# Minibinder design review: a GST C-terminal domain-containing protein

The target was a GST C-terminal domain-containing protein from Gammaproteobacteria.

Target sequence: MFFEQYSHEPFIAVARFINKYLGLPAERIEEYHNLQSKGHKALSIMDKALVEHDYLVGNELTIADIALYAYTHVAEEGGFDLKLYPNIQAWCQRIREYSGYLDMI

Starting binder sequence: SIEGIVRLVIRLLEKYLRKNPGKDTKEVKKMKKKLEKALKAGDPKKMERIIMSPEFLYVADIQYQ

Predicted complex (target, then binder):
């Protein structure tokens, strides 16, 4: 399935919860680091895919992009440094700009 | 903005429904109605919760089965 390739959503969501809402308690630190490892592996795969096209499925924006954007655009709240993934940053910016355009019309 | 994202999603769901009239689309229709309701209410927290929900991931995944 499409989301099996880009399954970083659960890792980002749980890491974000541990970091942002729980304040990274000592008893969750090893779990948090495991989520970092898994999340970074998934983000690396996604970043490489975005070298080839503007969006995840191809060159056209789809619902799949929105589903992953929902978690990816706040990944830094889970401790993921998106500066490591320039194509993901560009992808997020394309979606953000498009949503801003829709706000104007 | 979250409103712009939701408007985009509604447009994409409508496109899918037009292109797939013979398919089982009840979950897509339910998601579209849910988002339209949240947009009309002007509730950005609800809009965000909907697009981050497991139901939304399911709808996104069935478009690429």
């Amino acid at each position: 399935m499409f989301f099996e390739q880009y399954s970083h959503e659960p890792f980002i969501a749980v890491a974000r919860f541990i970091n942002k809402y729980l304040g990274l308690p000592a008893e969750r630190i090893e779990e948090y680091h495991n989520l970092q490892s898994k999340g970074h592996k998934a983000l690396s795969i996604m970043d490489k895919a975005l070298v080839e096209h503007d969006y995840l499925v191809g060159n056209e924006l789809t619902i799949a992009d929105i589903a992953l954007y929902a978690y990816t655009h706040v990944a830094e709240e889970g401790g993921f440094d998106l500066k490591l993934y320039p194509n993901i940053q560009a992808w997020c910016q394309r979606i953000r700009e498009y949503s801003g355009y829709l706000d104007m019309i | 903005s979250i409103e712009g994202i939701v408007r985009l999603v509604i447009r994409l769901l409508e496109k899918y429904l037009r292109k797939n009239p013979g398919k089982d689309t009840k979950e897509v229709k339910k998601m579209k109605k849910k988002l339209e309701k949240a947009l009309k209410a002007g509730d950005p927290k609800k809009m965000e919760r909907i697009i981050m929900s497991p139901e939304f991931l399911y709808v996104a995944d069935i478009q690429y089965q």

All structures and effects on binding described here were predicted by a model, not measured in a laboratory.

## 1. Leu8 to Ile

In the binder's first helix, Leu8 lay against target Leu61, Ile66, Tyr98 and Leu102. Its mutation to Ile ranked better and gave the new parent sequence. Ile8 traded target Leu61 for Ser99 and kept the other contacts, so its branched shape may have suited this largely hydrophobic patch.

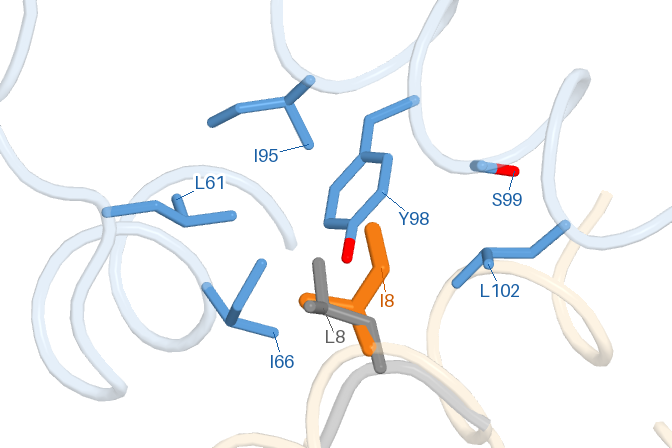
Leu8 to Ile, with the old side chain gray, the new one orange, and target residues including Ile66, Tyr98 and Leu102 blue. In every panel, a dashed line is a polar contact in that particular model; the text counts only contacts that most of the models share.

## 2. Ile5 to Val and Arg7 to Asn

Binder Ile5 touched target Tyr69 and Ser99, while Arg7 met target Leu102 and formed a salt bridge with Asp103. The pair ranked worse than the parent sequence. Both shorter side chains only grazed the target, and although Ile8 regained target Leu61, the lost packing and charge pairing probably mattered more.

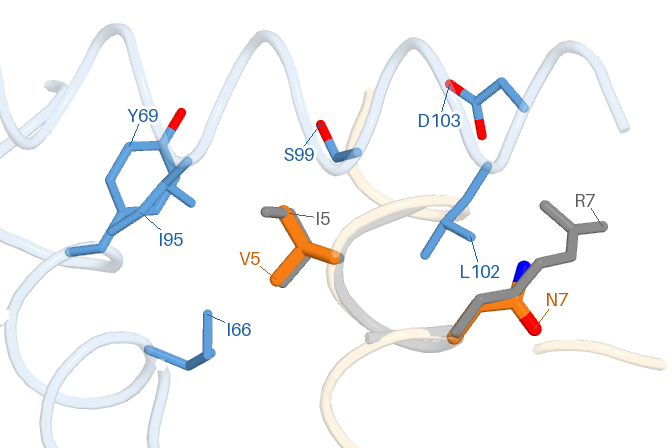
Ile5 to Val and Arg7 to Asn, near target Tyr69, Ser99, Leu102 and Asp103.

## 3. Phe56 to Leu and Leu57 to Gln

In the binder's fourth helix, Phe56 covered target Ile63, Ile66 and Ala67, and Leu57 touched target Phe3. This variant ranked better and was carried forward. Leu56 gave up target Ile66, Gln57 kept target Phe3, and Ala60 gained target Ala64. A smaller residue at 56 may have let the helix settle, but neither mutation was tested alone.

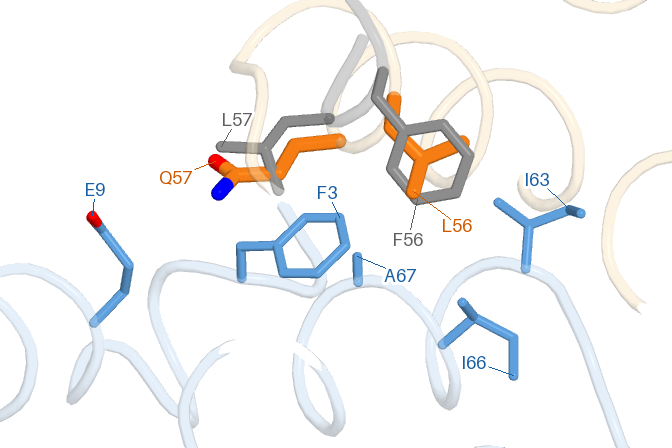
Phe56 to Leu and Leu57 to Gln, near target Phe3, Ile63, Ile66 and Ala67.

## 4. Gly4 to Gln and Gln63 to Glu

The backbone of binder Gly4 hydrogen-bonded to target Asp103, and binder Gln63 bonded to the backbone of target Ile63. Together the mutations ranked worse. Glu63 kept its bond and Gln4 bonded to target Ser99 and Asp103, but binder Ser1 and Ile5 lost hydrogen bonds there. The added side chain may have displaced its neighbors.

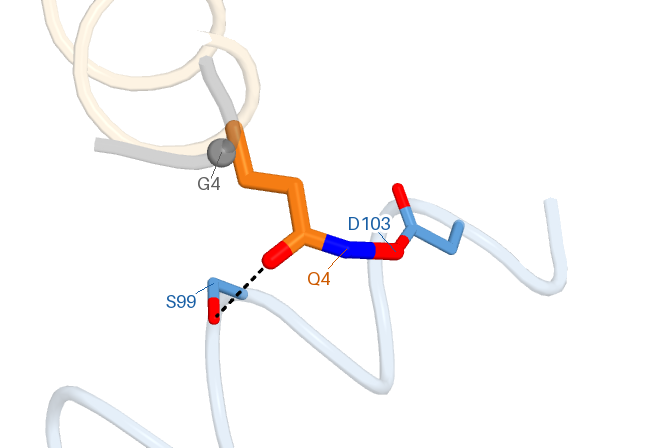
Gly4 to Gln, beside target Ser99 and Asp103.

## 5. Ile5 to Thr and Tyr64 to Met

Binder Ile5 rested on target Tyr69 and Ser99, and Tyr64 on target Phe2, Val57 and Ala64. Ranking better, this variant became the parent sequence. Thr5 retained only the backbone hydrogen bond to target Ser99, Met64 kept the tyrosine's partners, and Gln63 gained target Thr62. Flexible methionine may have fitted more easily, though its contribution could not be separated from threonine's.

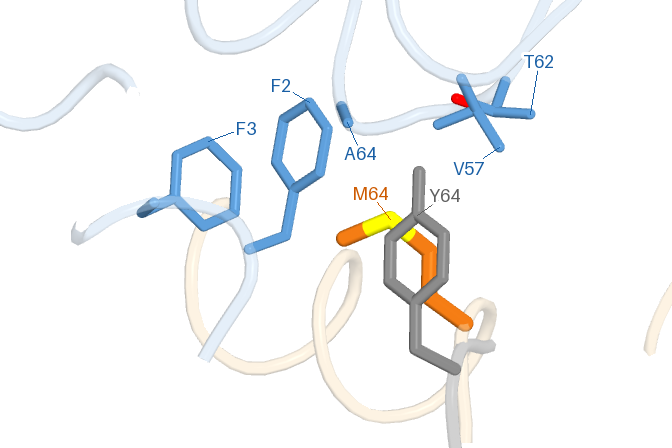
Tyr64 to Met, near target Phe2, Val57 and Ala64.

## 6. Leu13 to Tyr

Binder Leu13 leaned on target Ile63. With tyrosine there, the design ranked far worse. Tyr13 still touched that residue, now joined by binder Val9, so the contacts did not explain the drop. A large ring with a polar tip may have been hard to accommodate.

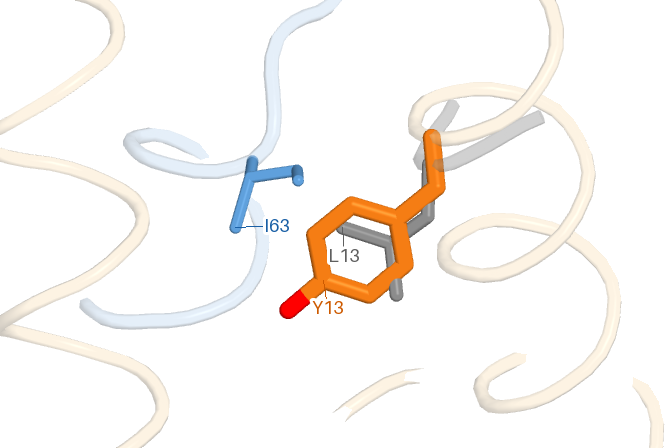
Leu13 to Tyr, beside target Ile63.

## 7. Gln57 to Ile and Val59 to Tyr

Binder Gln57 contacted target Phe3, whereas Val59 only brushed target Ile63. The result ranked far worse. Ile57 kept its partner and Tyr59 found no lasting one, while Gln63 lost target Thr62 and Met64 lost target Ala64. This suggested a loosening at the end of the fourth helix.

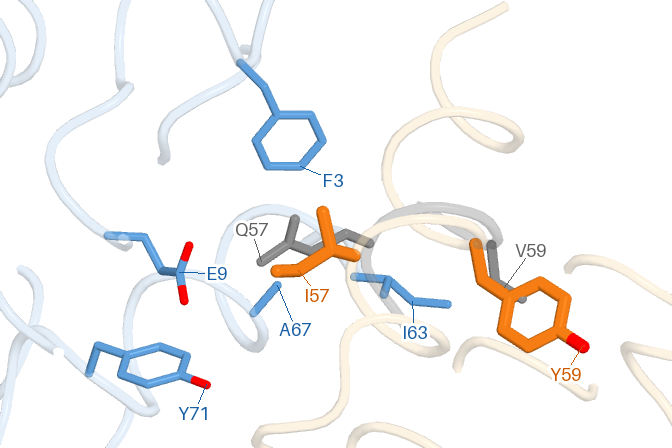
Gln57 to Ile and Val59 to Tyr, near target Phe3, Glu9 and Ile63.

## 8. Glu3 to Arg and Met52 to Phe

Binder Glu3 scarcely reached target Asp103. Met52, in the third helix, lay on target Ala70 and Tyr71, with a backbone hydrogen bond to the latter. This round ranked worse. Arg3 stayed peripheral, and Phe52 kept the packing but lost the bond. Arg7 also lost its salt bridge, and new hydrogen bonds from Arg7 to target Leu102 and Gln57 to target Glu9 apparently did not compensate.

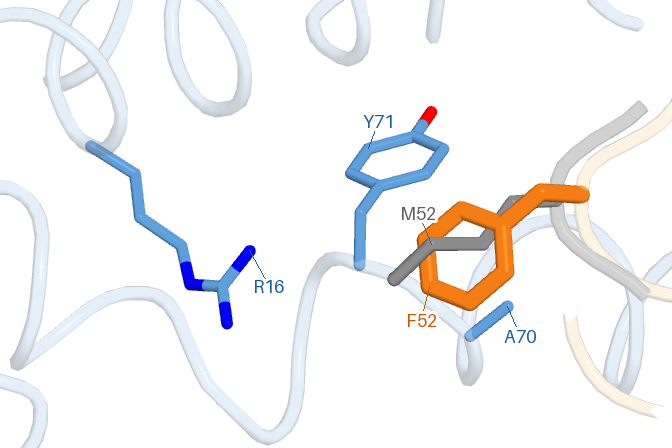
Met52 to Phe, near target Arg16, Ala70 and Tyr71.

## 9. Leu56 to Gly and Gln63 to Met

Binder Leu56 sat against target Ile63 and Ala67, while Gln63 touched target Thr62 and bonded to the Ile63 backbone. The double mutation ranked far worse, and the binder could not be placed reliably. Glycine may have removed packing and destabilized the helix, and methionine lacked glutamine's hydrogen-bonding amide.

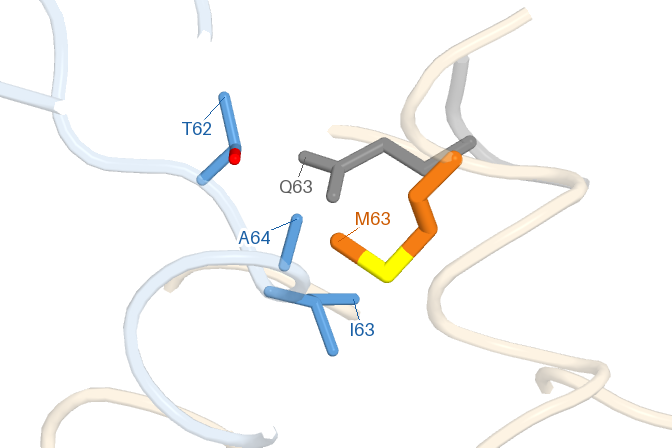
Gln63 to Met, with the variant laid onto the earlier pose near target Thr62, Ile63 and Ala64.

## 10. Lys33 to Asn

Lys33, in the binder's second helix, had no consistent contact with the target. The mutation ranked about the same and was not kept. Asn33 made no lasting contact either, which probably explained the indifference.

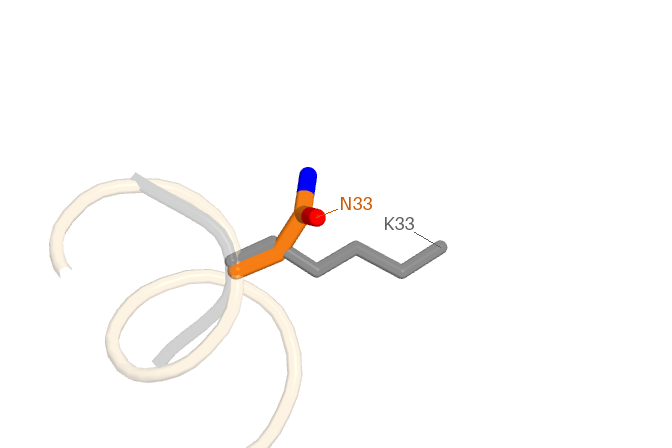
Lys33 to Asn, with no target residue close enough to draw.

## 11. Gln57 to Met and Asp61 to Val

Binder Gln57 and Asp61 both met target Phe3, and the aspartate also reached target Met1. Their replacements ranked far worse. Met57 shifted to target Glu9, Ala67 and Leu68, while Val61 only skimmed target Phe3 and binder Ala60 lost it. Weakened packing around that ring was a likely cause.

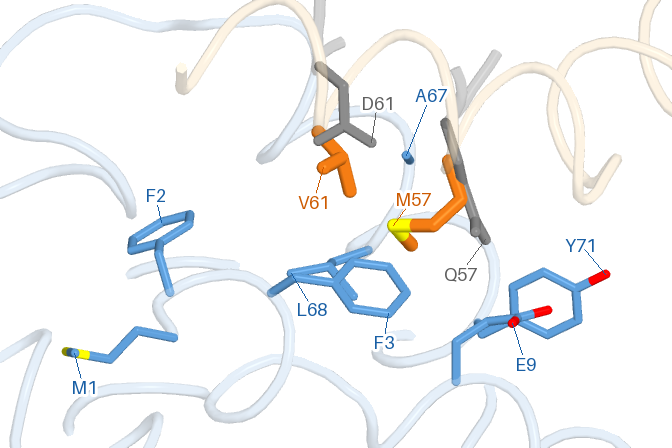
Gln57 to Met and Asp61 to Val, near target Met1, Phe3, Glu9 and Leu68.

## 12. Arg7 to Asp and Leu13 to Phe

Binder Arg7 engaged target Leu102 and Asp103, and Leu13 touched target Ile63. This combination ranked far worse. Phe13 kept its contact, but Asp7 held none, and binder Ser1 and Gly4 lost their hydrogen bonds to the target. Repulsion from target Asp103 was plausible, although round 6 suggested that a ring at 13 could also hurt.

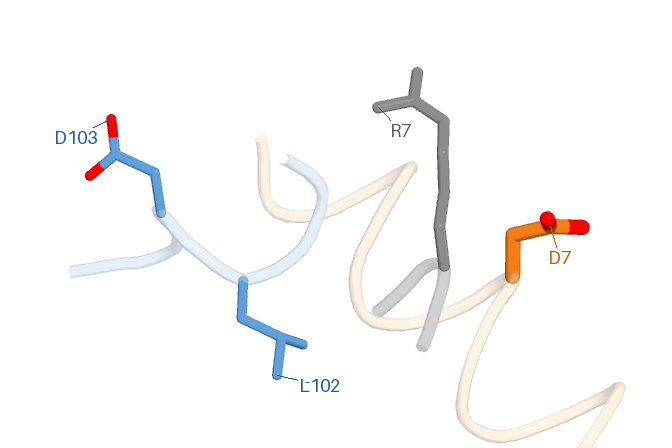
Arg7 to Asp, beside target Leu102 and Asp103.

## 13. Ile8 to Gln and Ala60 to Leu

Binder Ile8 nestled among target Ile66, Tyr98, Ser99 and Leu102, and Ala60 among target Phe3, Ile63 and Ala64. The variant ranked far worse and adopted a different pose, with Gln8 at target Phe17 and Arg28 and Leu60 at target Tyr21. A polar group in a hydrophobic patch, extra bulk in a tight space, or both may have disfavored the original site.

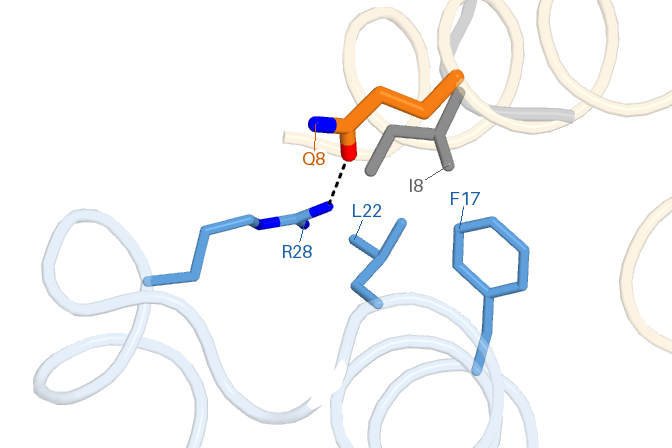
Ile8 to Gln, with the old binder laid onto the new pose near target Phe17, Leu22 and Arg28.

## 14. Thr5 to Tyr and Leu56 to Val

Binder Thr5 made a backbone hydrogen bond to target Ser99, and Leu56 contacted target Ile63 and Ala67. These mutations ranked far worse, leaving no trustworthy arrangement to inspect. Tyrosine might have crowded the first helix, while valine offered less reach and a lower helix propensity than leucine.

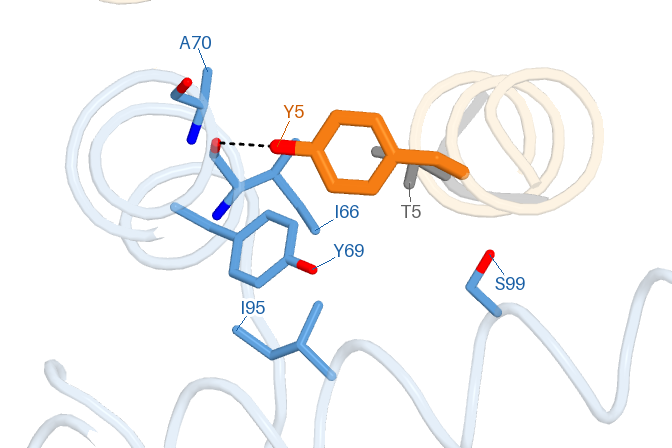
Thr5 to Tyr, near target Ile66, Tyr69 and Ser99.

## 15. Arg7 to Thr and Met64 to Tyr

Binder Arg7 paired with target Asp103 and lay along Leu102, while Met64 touched target Phe2, Val57 and Ala64. Against the parent sequence, the pair ranked far worse. Tyr64 exchanged target Phe2 for a hydrogen bond to Thr62, and binder Ile2 gained target Ile105. Thr7 disengaged, and binder Ser1 and Gly4 lost their bonds as in round 12, suggesting that arginine had helped anchor the N-terminus.

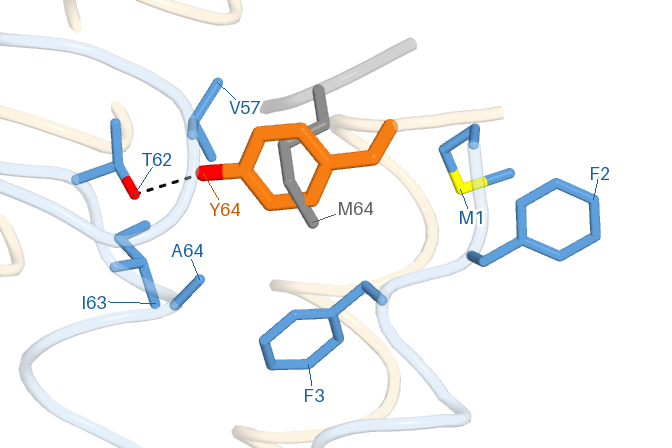
Met64 to Tyr, near target Phe2, Val57, Thr62 and Ala64.

## 16. Gln57 to Leu and Gln63 to Met

Binder Gln57 touched target Phe3, and Gln63 bonded to the backbone of target Ile63. Replacing both ranked far worse. Leu57 added target Glu9, Ala67 and Leu68, but Met63 lost the bond, and the first helix lost contacts with target Ser99 and Leu102. Extra hydrophobic contact apparently could not offset these losses.

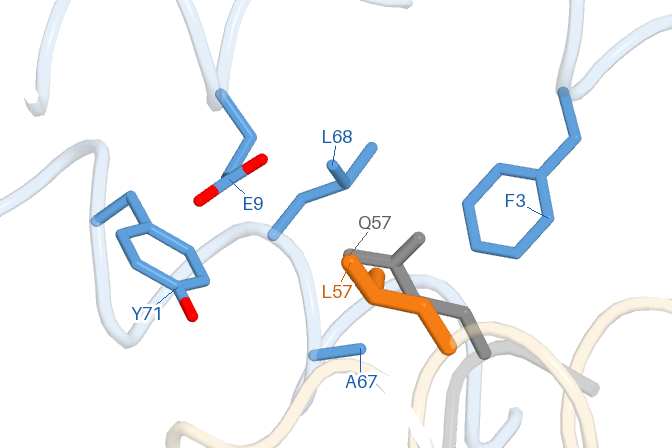
Gln57 to Leu, near target Phe3, Glu9, Ala67 and Leu68.

## The final design and what the target wants

The best design came from round 5 and ranked far better than the start. It carried Ile5 to Thr, Leu8 to Ile, Phe56 to Leu, Leu57 to Gln and Tyr64 to Met.

Final sequence: SIEGTVRIVIRLLEKYLRKNPGKDTKEVKKMKKKLEKALKAGDPKKMERIIMSPELQYVADIQMQ

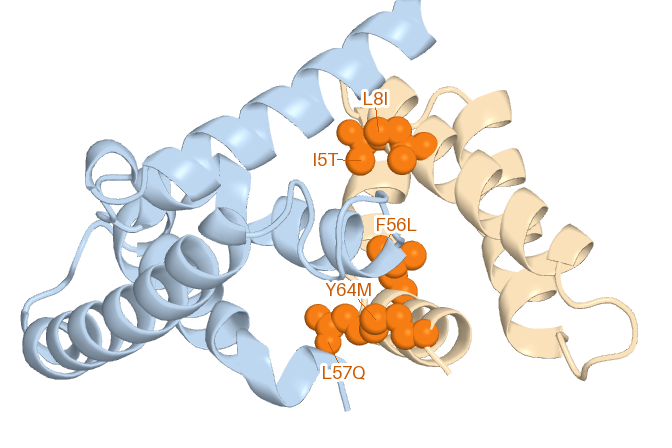
The final complex, with the target pale blue, the binder pale orange and the changed side chains as orange spheres.

The predictions favored nonaromatic hydrophobic residues on the binder's first and fourth helices, facing target Phe3, Ile63, Ile66 and their neighbors. Binder Ile8, Leu13, Leu56, Ala60 and Met64 filled this role, alongside the unvaried Val9 and Leu12 and the third helix's Met52. Only Ile8 was shown to be an improvement on its own.

They also favored polar anchors: Arg7 opposite target Asp103, small residues at 4 and 5 with their backbone bonds intact, and Gln63 against the backbone of target Ile63. Binder Gln57 and Asp61 were preferred beside target Phe3.

The clearest thing to avoid was tyrosine at binder position 13. Paired mutations argued more tentatively against removing Arg7, placing a polar residue at 8, shrinking Leu56, enlarging Ala60, or making 57 or 63 hydrophobic.